The surface covered on this target, an FAD-binding FR-type domain-containing protein from Agrococcus, has three parts: a short helix with exposed aromatic and aliphatic side chains, a neighbouring set of strands with both polar and nonpolar groups, and a lysine-bearing loop near the C-terminus. The binder is a nanobody of 118 residues. Nothing here is measured in the lab: the structures are predicted, and the model's score for the interface decides each effect.

Target sequence: MAGPERVAAVAPRFIELEVLDNQQVSPHIRRVTLGGDEVSAMTPQGFDQWFRFFMRREGQEALRVPKSPSTWFPQYLAMREQHRPWIRNYTVRDFRLDAGELDIDIVCHEDPGPGAAWAMAAERGERAVLLDEGLLYNDDGLEGEILMVGDESVLPAVAGVCGSLEDDARGTVVLEIGHRDDIQEFRRPAGVDIRWVERGSLREGQAALEELRGMRMPEEFGYAYAAGEQQLATGARRHLVRDRGIDKRRITFTGYWKLGKAYVS

Starting nanobody: QVQLVESGGGLVQPGGSLRLSCAASGFSFRDYYMTWVRQAPGKGPEWIAVIYPDGTTFRTDSTKGRFTISRDNAKNTLYLQMTSLKPEDTALYYCAKPENEFLLELYRGPGTQVTVSS

Predicted starting complex, target first:
Amino acid sequence: MAGPERVAAVAPRFIELEVLDNQQVSPHIRRVTLGGDEVSAMTPQGFDQWFRFFMRREGQEALRVPKSPSTWFPQYLAMREQHRPWIRNYTVRDFRLDAGELDIDIVCHEDPGPGAAWAMAAERGERAVLLDEGLLYNDDGLEGEILMVGDESVLPAVAGVCGSLEDDARGTVVLEIGHRDDIQEFRRPAGVDIRWVERGSLREGQAALEELRGMRMPEEFGYAYAAGEQQLATGARRHLVRDRGIDKRRITFTGYWKLGKAYVS
Amino acid sequence: QVQLVESGGGLVQPGGSLRLSCAASGFSFRDYYMTWVRQAPGKGPEWIAVIYPDGTTFRTDSTKGRFTISRDNAKNTLYLQMTSLKPEDTALYYCAKPENEFLLELYRGPGTQVTVSS
């Protein structure tokens, strides 16, 4: 852990949910609204609040999850294959506690992985389970401007952070996007600028990294958050530390997904 | 920068014992759960055991308690103590760590060969 400590989930537990609504909000993004009696047991923490999301595989009669939140991973590994769920990580896009509703945005391309495929097929009443993981974002009270760098998978985290920052916050967000029609509007402090960068024919993450390398750093740097495809996250962190002299303790970085098969389990 | 290097494999007779080691570098070893996986010829990967930062362990039932995972955080080293070895334990053994806190995918080393034969 080279950066700030993550913020723990408040009393994490398995939360049972059902799909209430499923909308294609842009060409490659589906917004799934989840609800159920147990939603109120999740504490909203804002920012980039994220969770493990357990989904039924096609052909299974019911969704089964590990019994213990603290040791779910080895229990998952020990499950018989016919009973194993799909597991993906998602970020809270919106959380309406009073209504008992939670939105997630799922990026869906033509060759979808299990999470996208589930999102494309899920109908009202489909069951799911989440395990709250709290926040990766933690500026630790650091003064100064924020910097966020990511791709479209990080858009919900950016929206959540922007909605959680104080009104006088200042900073820059660099978001790589493959398709302009997937750009979203969301509330943000007036001092937070969003630079949408088109991927074009470049490798995943390359356009965002090039924008980052060419930009002027603020005189009062505070905190950086780099996420998205693994090489984008690590490349951004490397640049900030090695080329800009930023203290690694001011940087949170995490790969949300990884291009290719170098580390298939 | 991340490196996992396994050692301690070799040829051993049935009923014998081996201790596998995994030297880790390039990350904060003490903060990650670590795991052992094996792959026999012509078969898919089989998870063996996991050890968490706090020392808690879990292991597959298929080895019937003959294998024990442990770690030395001061030496950045993961271990697998194997006893009562059988021919069916012949496999490439490798250690692995999660890619990061978020992804479930594992980064693994090149592995060390264990061959159990008369």

Residues are numbered sequentially along each chain, with no antibody numbering scheme. At the start, binder Y33 in CDR1, W47 in the framework, and V50, Y52 and F58 in CDR2 lie along the target's helix, around F73, P74 and L77. CDR3 spans the strands and the C-terminal loop and reaches back to the helix. Each mutant is made from, and compared with, the best design so far, called the working design.

The first mutant carries F102L in CDR3, and predicted binding is essentially unchanged. The phenylalanine rests against target W50, N89, T254 and Y256, while its backbone hydrogen-bonds to target R52 and N89. Leucine keeps those bonds and the packing on W50 and Y256. Elsewhere, binder E105 gains a salt bridge to target K258, and binder L104 leaves target I87. An aromatic ring appears dispensable here. The starting sequence remains the working design.

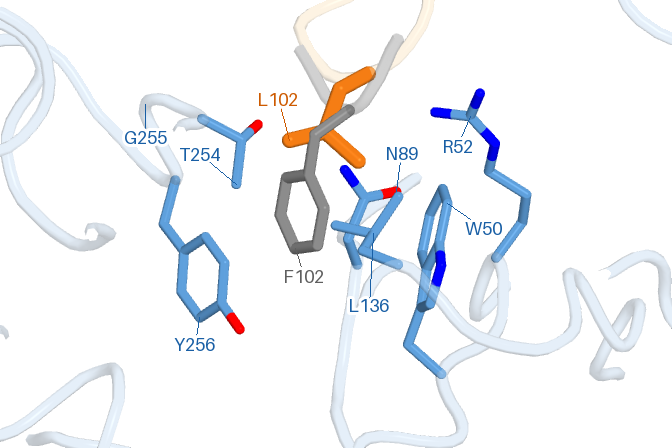
F102L beside target W50, R52, N89 and Y256, with the old side chain in gray, the new one in orange and target residues in blue. Here and below, any dashes link polar atoms that lie close in one sampled model; the text counts only contacts that most of the models share.

E101D, also in CDR3, ranks higher. Glutamate forms a salt bridge with target R6 and a backbone hydrogen bond to target R52. Aspartate keeps both and also pairs with the charge of R52, so shortening the side chain by a methylene probably places the carboxylate better between the arginines. Target K258 gains packing from binder L103 and a salt bridge from binder E105, while binder L104 loses target I87. D101 is carried forward.

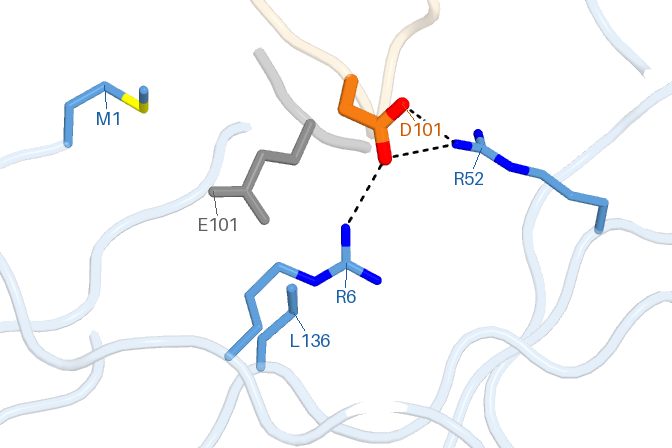
E101D with target R6, R52 and L136.

L103W in CDR3 is predicted to be strongly deleterious. Leucine lies along the target's C-terminal loop, against Y256, W257, K258 and Y263. With tryptophan, the model cannot place the nanobody reliably, so there are no new contacts to read. The rigid indole may be too bulky to fit beside this loop. Leucine stays.

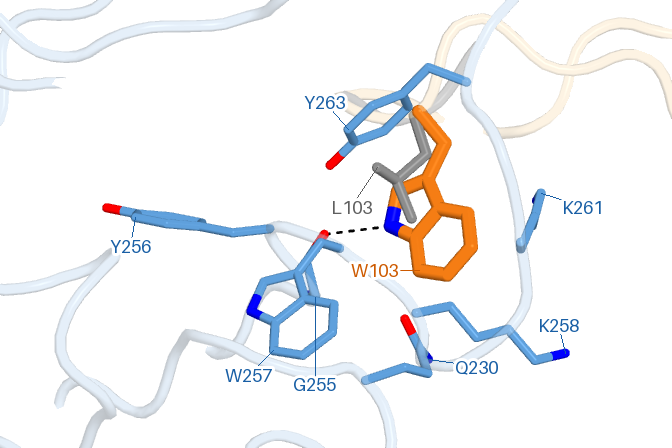
L103W among target Y256, W257, K258 and Y263.

In CDR2, Y52R ranks far lower than the working design. Tyrosine covers target T71 and P74 at the start of the helix, whereas the arginine mutant has no dependable binding pose. A proline ring offers a nonpolar surface and nothing to balance a charge, which plausibly makes it a poor neighbour for arginine. The substitution is dropped.

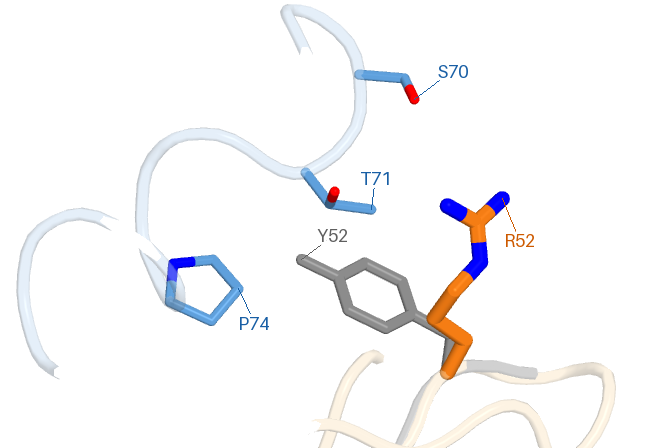
Y52R, laid onto the earlier design's pose, near target S70, T71 and P74.

Back in CDR3, F102S is predicted to diminish binding sharply. In the working design, the phenylalanine touches target W50, N89, L136, T254 and Y256; with serine, no convincing complex emerges. Since leucine is tolerated at this position, the likely problem is the loss of nonpolar bulk, which a small hydroxyl-bearing side chain cannot replace. The working design is unchanged.

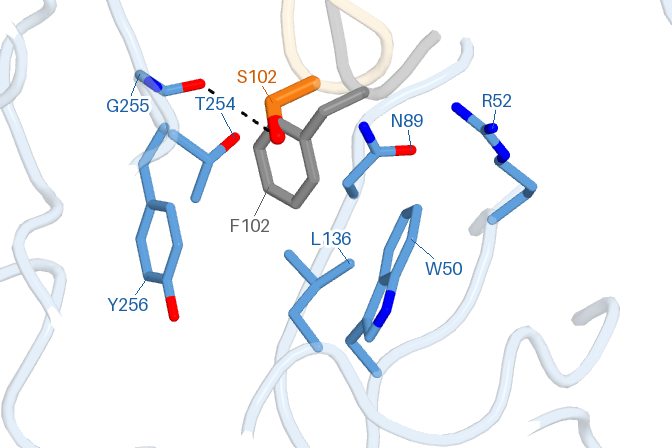
F102S with target W50, N89, L136, T254 and Y256.

The CDR2 mutant F58Q is inferior by the score and is set aside. Phenylalanine and glutamine both sit against target T71, so the contacts alone do not explain the difference. One possibility is that a flexible amide, which is well solvated in water, gains less from covering this spot than a hydrophobic ring does.

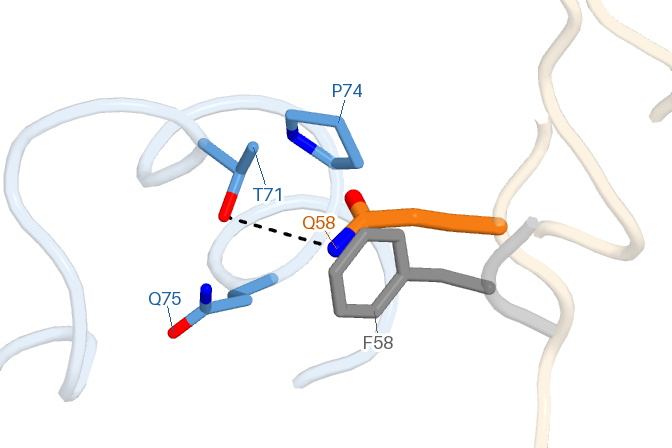
F58Q next to target T71, P74 and Q75.

With F58E at the same position, predicted binding is again reduced. Glutamate retains the contact with target T71, and the mutant even adds packing between binder F102 and target G255 and a salt bridge between binder E105 and target K261. Extra contacts do not guarantee a higher rank: here they may be outweighed by the cost of partly desolvating an unpaired carboxylate. F58 stays.

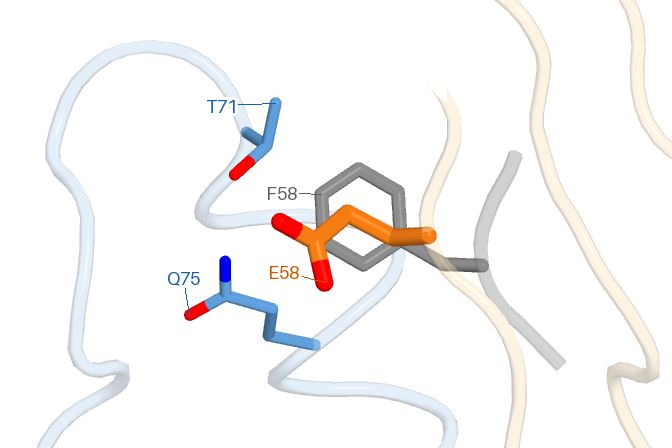
F58E next to target T71 and Q75.

The next mutant combines Y32F in CDR1, Y52F and F58L in CDR2, and F102I in CDR3, and it ranks far higher. Binder position 32 has no stable contact with the target before or after. F52 covers target T71 and P74 as tyrosine does, without the hydroxyl, and position 58 shifts from target T71 to Q75. I102 keeps target W50, L136 and T254, adds R6, and gives up packing on N89 and Y256; its backbone still bonds to N89 but no longer to R52. Binder Y33 also gains target P74, and binder E105 pairs with target K261. Because the substitutions arrive together, none can be given the credit. All four enter the working design.

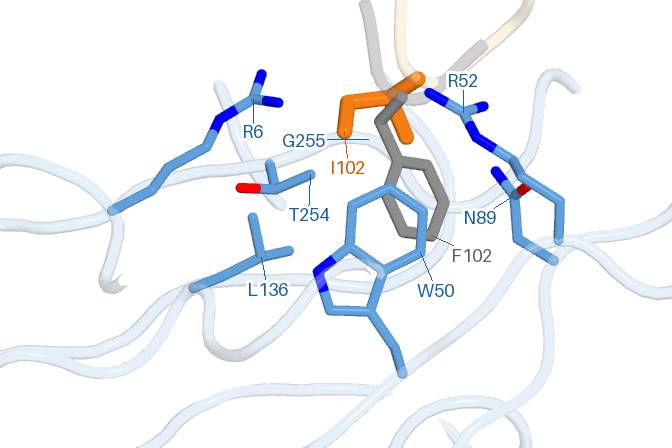
F102I with target R6, W50, N89, L136 and T254.

F52L is predicted to boost binding. Phenylalanine touches target T71 and P74, and leucine touches only P74, but binder L58 now reaches P74 as well and binder T60 meets target A78. A smaller hydrophobic side chain may let the rest of CDR2 settle closer to the helix, so the benefit could lie partly with its neighbours. L52 is kept.

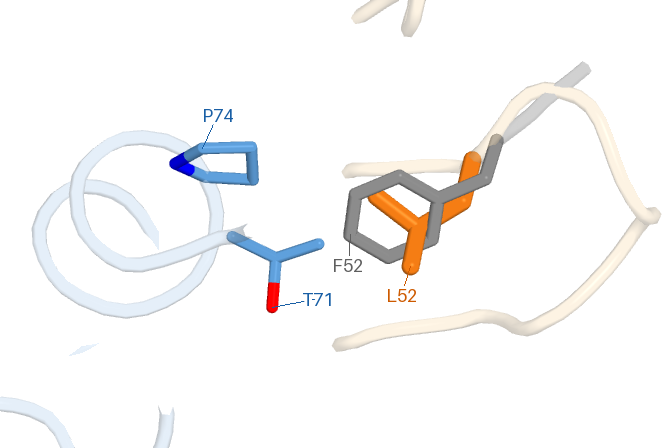
F52L beside target T71 and P74.

Together, T57I and L58E in CDR2 and E99K and L103N in CDR3 greatly reduce predicted binding. Binder positions 57 and 99 make no lasting target contact in either form. E58 keeps target Q75 but loses P74. L103 lies against target W257 and K258 with a backbone hydrogen bond to K261, and asparagine trades all of this for a hydrogen bond to the backbone of target G255. The salt bridges from binder D101 to target R52 and from binder E105 to target K258 disappear, as does the contact of binder T60 with target A78. Glutamate at 58 is a reasonable suspect given F58E, but the blame cannot be apportioned. None of these is retained.

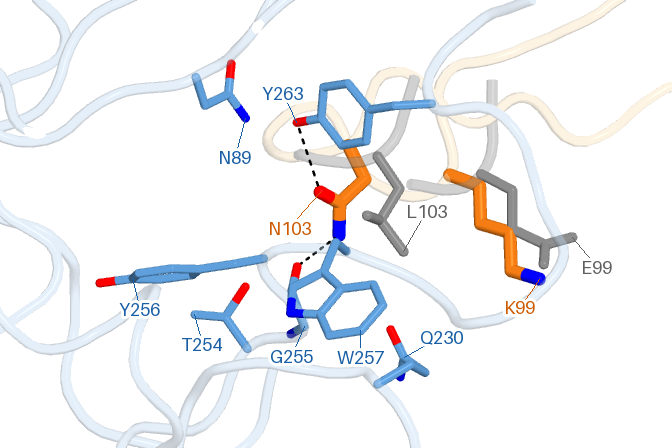
L103N and E99K with target Q230, G255, Y256 and W257.

Another combination, S28T and Y33F in CDR1 with L58F and L103S, is predicted to be neutral. Binder position 28 has no steady partner either way. F33 extends from target P74 to F73 and L77, and F58 covers target P74 and Q75 as leucine does. S103 gives up leucine's hold on the C-terminal loop and only grazes target R52, F73 and Y263. Binder E99 gains a salt bridge to target K258, while binder D101 loses its bridge to target R52. Binder I102 exchanges target R6 and T254 for L136 and a backbone bond to R52. Gains and losses may be cancelling, so a neutral total does not show that each substitution is harmless. The working design stays as it is.

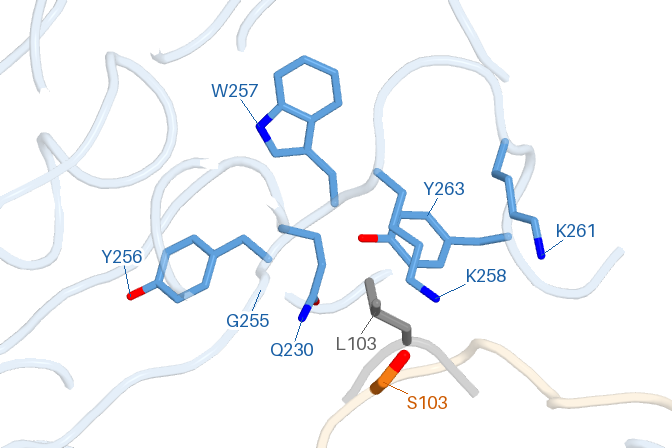
L103S near target W257, K258, K261 and Y263.

L104D in CDR3 is far inferior by the score. Leucine nestles against the aromatic rings of target W72 and F73, and the aspartate mutant yields no trustworthy pose. The two side chains have a similar branched shape, which suggests that the trouble is placing a charge against a hydrophobic patch. L104 is retained.

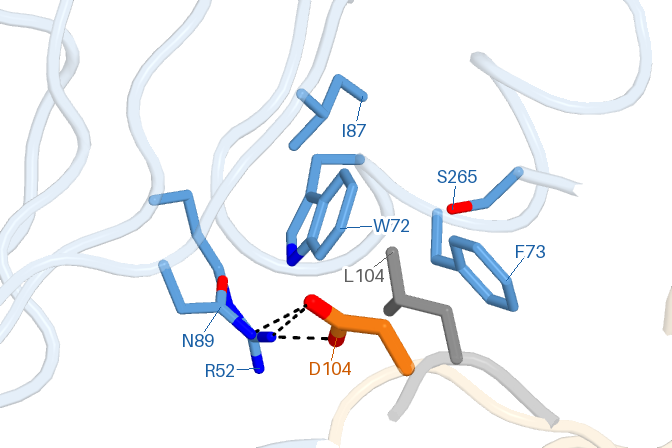
L104D with target R52, W72, F73 and I87.

L58F, now on its own, is predicted to be beneficial. Leucine touches target P74 and Q75, and the broader ring reaches T71 too. In CDR3, I102 regains its backbone bond to target R52 and L103 adds target G255 and Y256, although binder T60 leaves target A78 and binder D101 loses its salt bridge to R52. Wider coverage of the helix is a plausible cause. The result also suggests that the earlier group containing F58L gains despite that substitution. Phenylalanine returns to the working design.

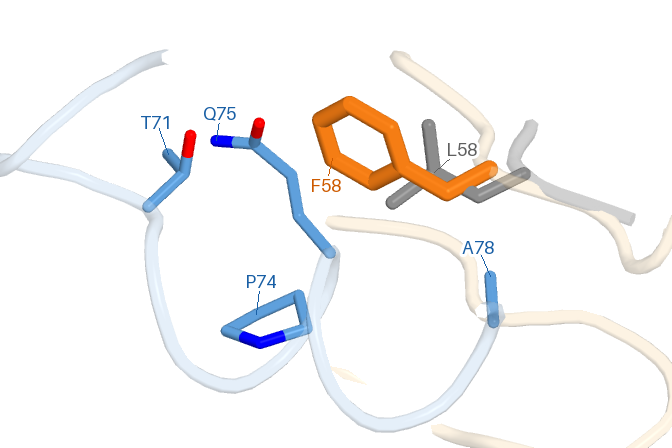
L58F beside target T71, P74, Q75 and A78.

Y33F alone ranks about level with the working design. Tyrosine touches target P74, and phenylalanine adds F73 and L77. Binder D101 recovers its salt bridge to target R52, and binder L104 and L106 pick up target I87 and F73, respectively. Against that, binder V50, F58 and I102 lose target L77, T71 and R6, respectively. Removing the hydroxyl seems to redistribute contacts with no net benefit, and Y33 stays.

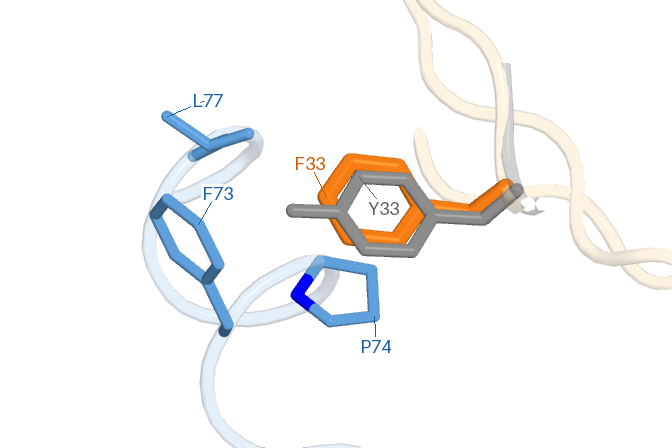
Y33F with target F73, P74 and L77.

F58K ranks far lower and is not kept. Where the ring covers target T71, P74 and Q75, lysine merely brushes Q75 and A78. Binder I102 loses its backbone bond to target R52, and binder L103 loses target G255 and Y256. A salt bridge from binder D101 to target R52 and contact between binder L104 and target V264 do not compensate. With glutamine, glutamate and lysine all ranking below phenylalanine, this position appears to need nonpolar surface more than a charge of either sign.

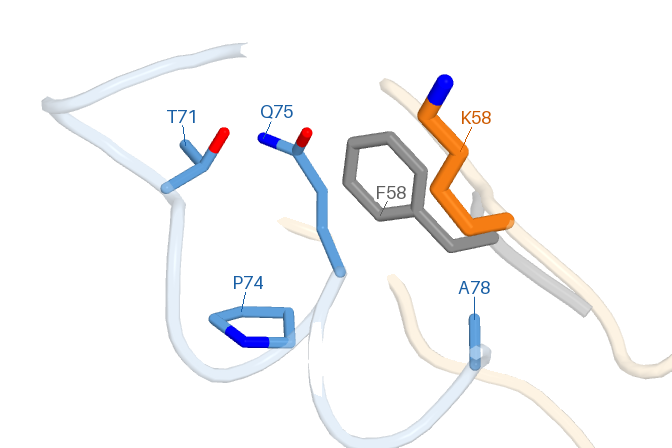
F58K near target T71, P74, Q75 and A78.

The best design overall differs from the start by Y32F, Y52L, E101D and F102I. It ranks far higher than the starting nanobody, and its interface is predicted with confidence. In that model, binder framework residues D61 and S62 also meet target R80, with D61 forming a salt bridge.

Final sequence: QVQLVESGGGLVQPGGSLRLSCAASGFSFRDFYMTWVRQAPGKGPEWIAVILPDGTTFRTDSTKGRFTISRDNAKNTLYLQMTSLKPEDTALYYCAKPENDILLELYRGPGTQVTVSS

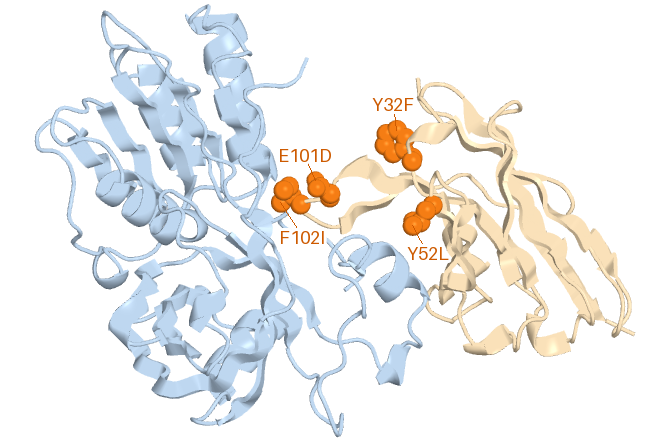
The whole final complex, with the target in pale blue, the binder in pale orange and the side chains that differ from the start as orange spheres.

Against this target, the predictions favor hydrophobic cover for the helix. That means leucine over phenylalanine at binder position 52, facing target P74; phenylalanine over leucine at binder position 58, across target T71, P74 and Q75; and leucine at binder position 104, against target W72 and F73. Binder position 33 accepts tyrosine or phenylalanine. Over target W50 on the strands, they favor a sizeable hydrophobic residue at binder position 102, with isoleucine in the best design though never tested alone. Leucine is the best-supported choice at binder position 103 along the C-terminal loop, although serine is tolerated in one combination. Acidic residues fit where the target supplies basic partners: aspartate is preferred to glutamate at binder position 101, near target R6 and R52, and binder E105 is modelled pairing with target K258 and K261. The predictions argue against arginine at binder position 52, polar or charged side chains at 58, serine at 102, tryptophan at 103 and aspartate at 104.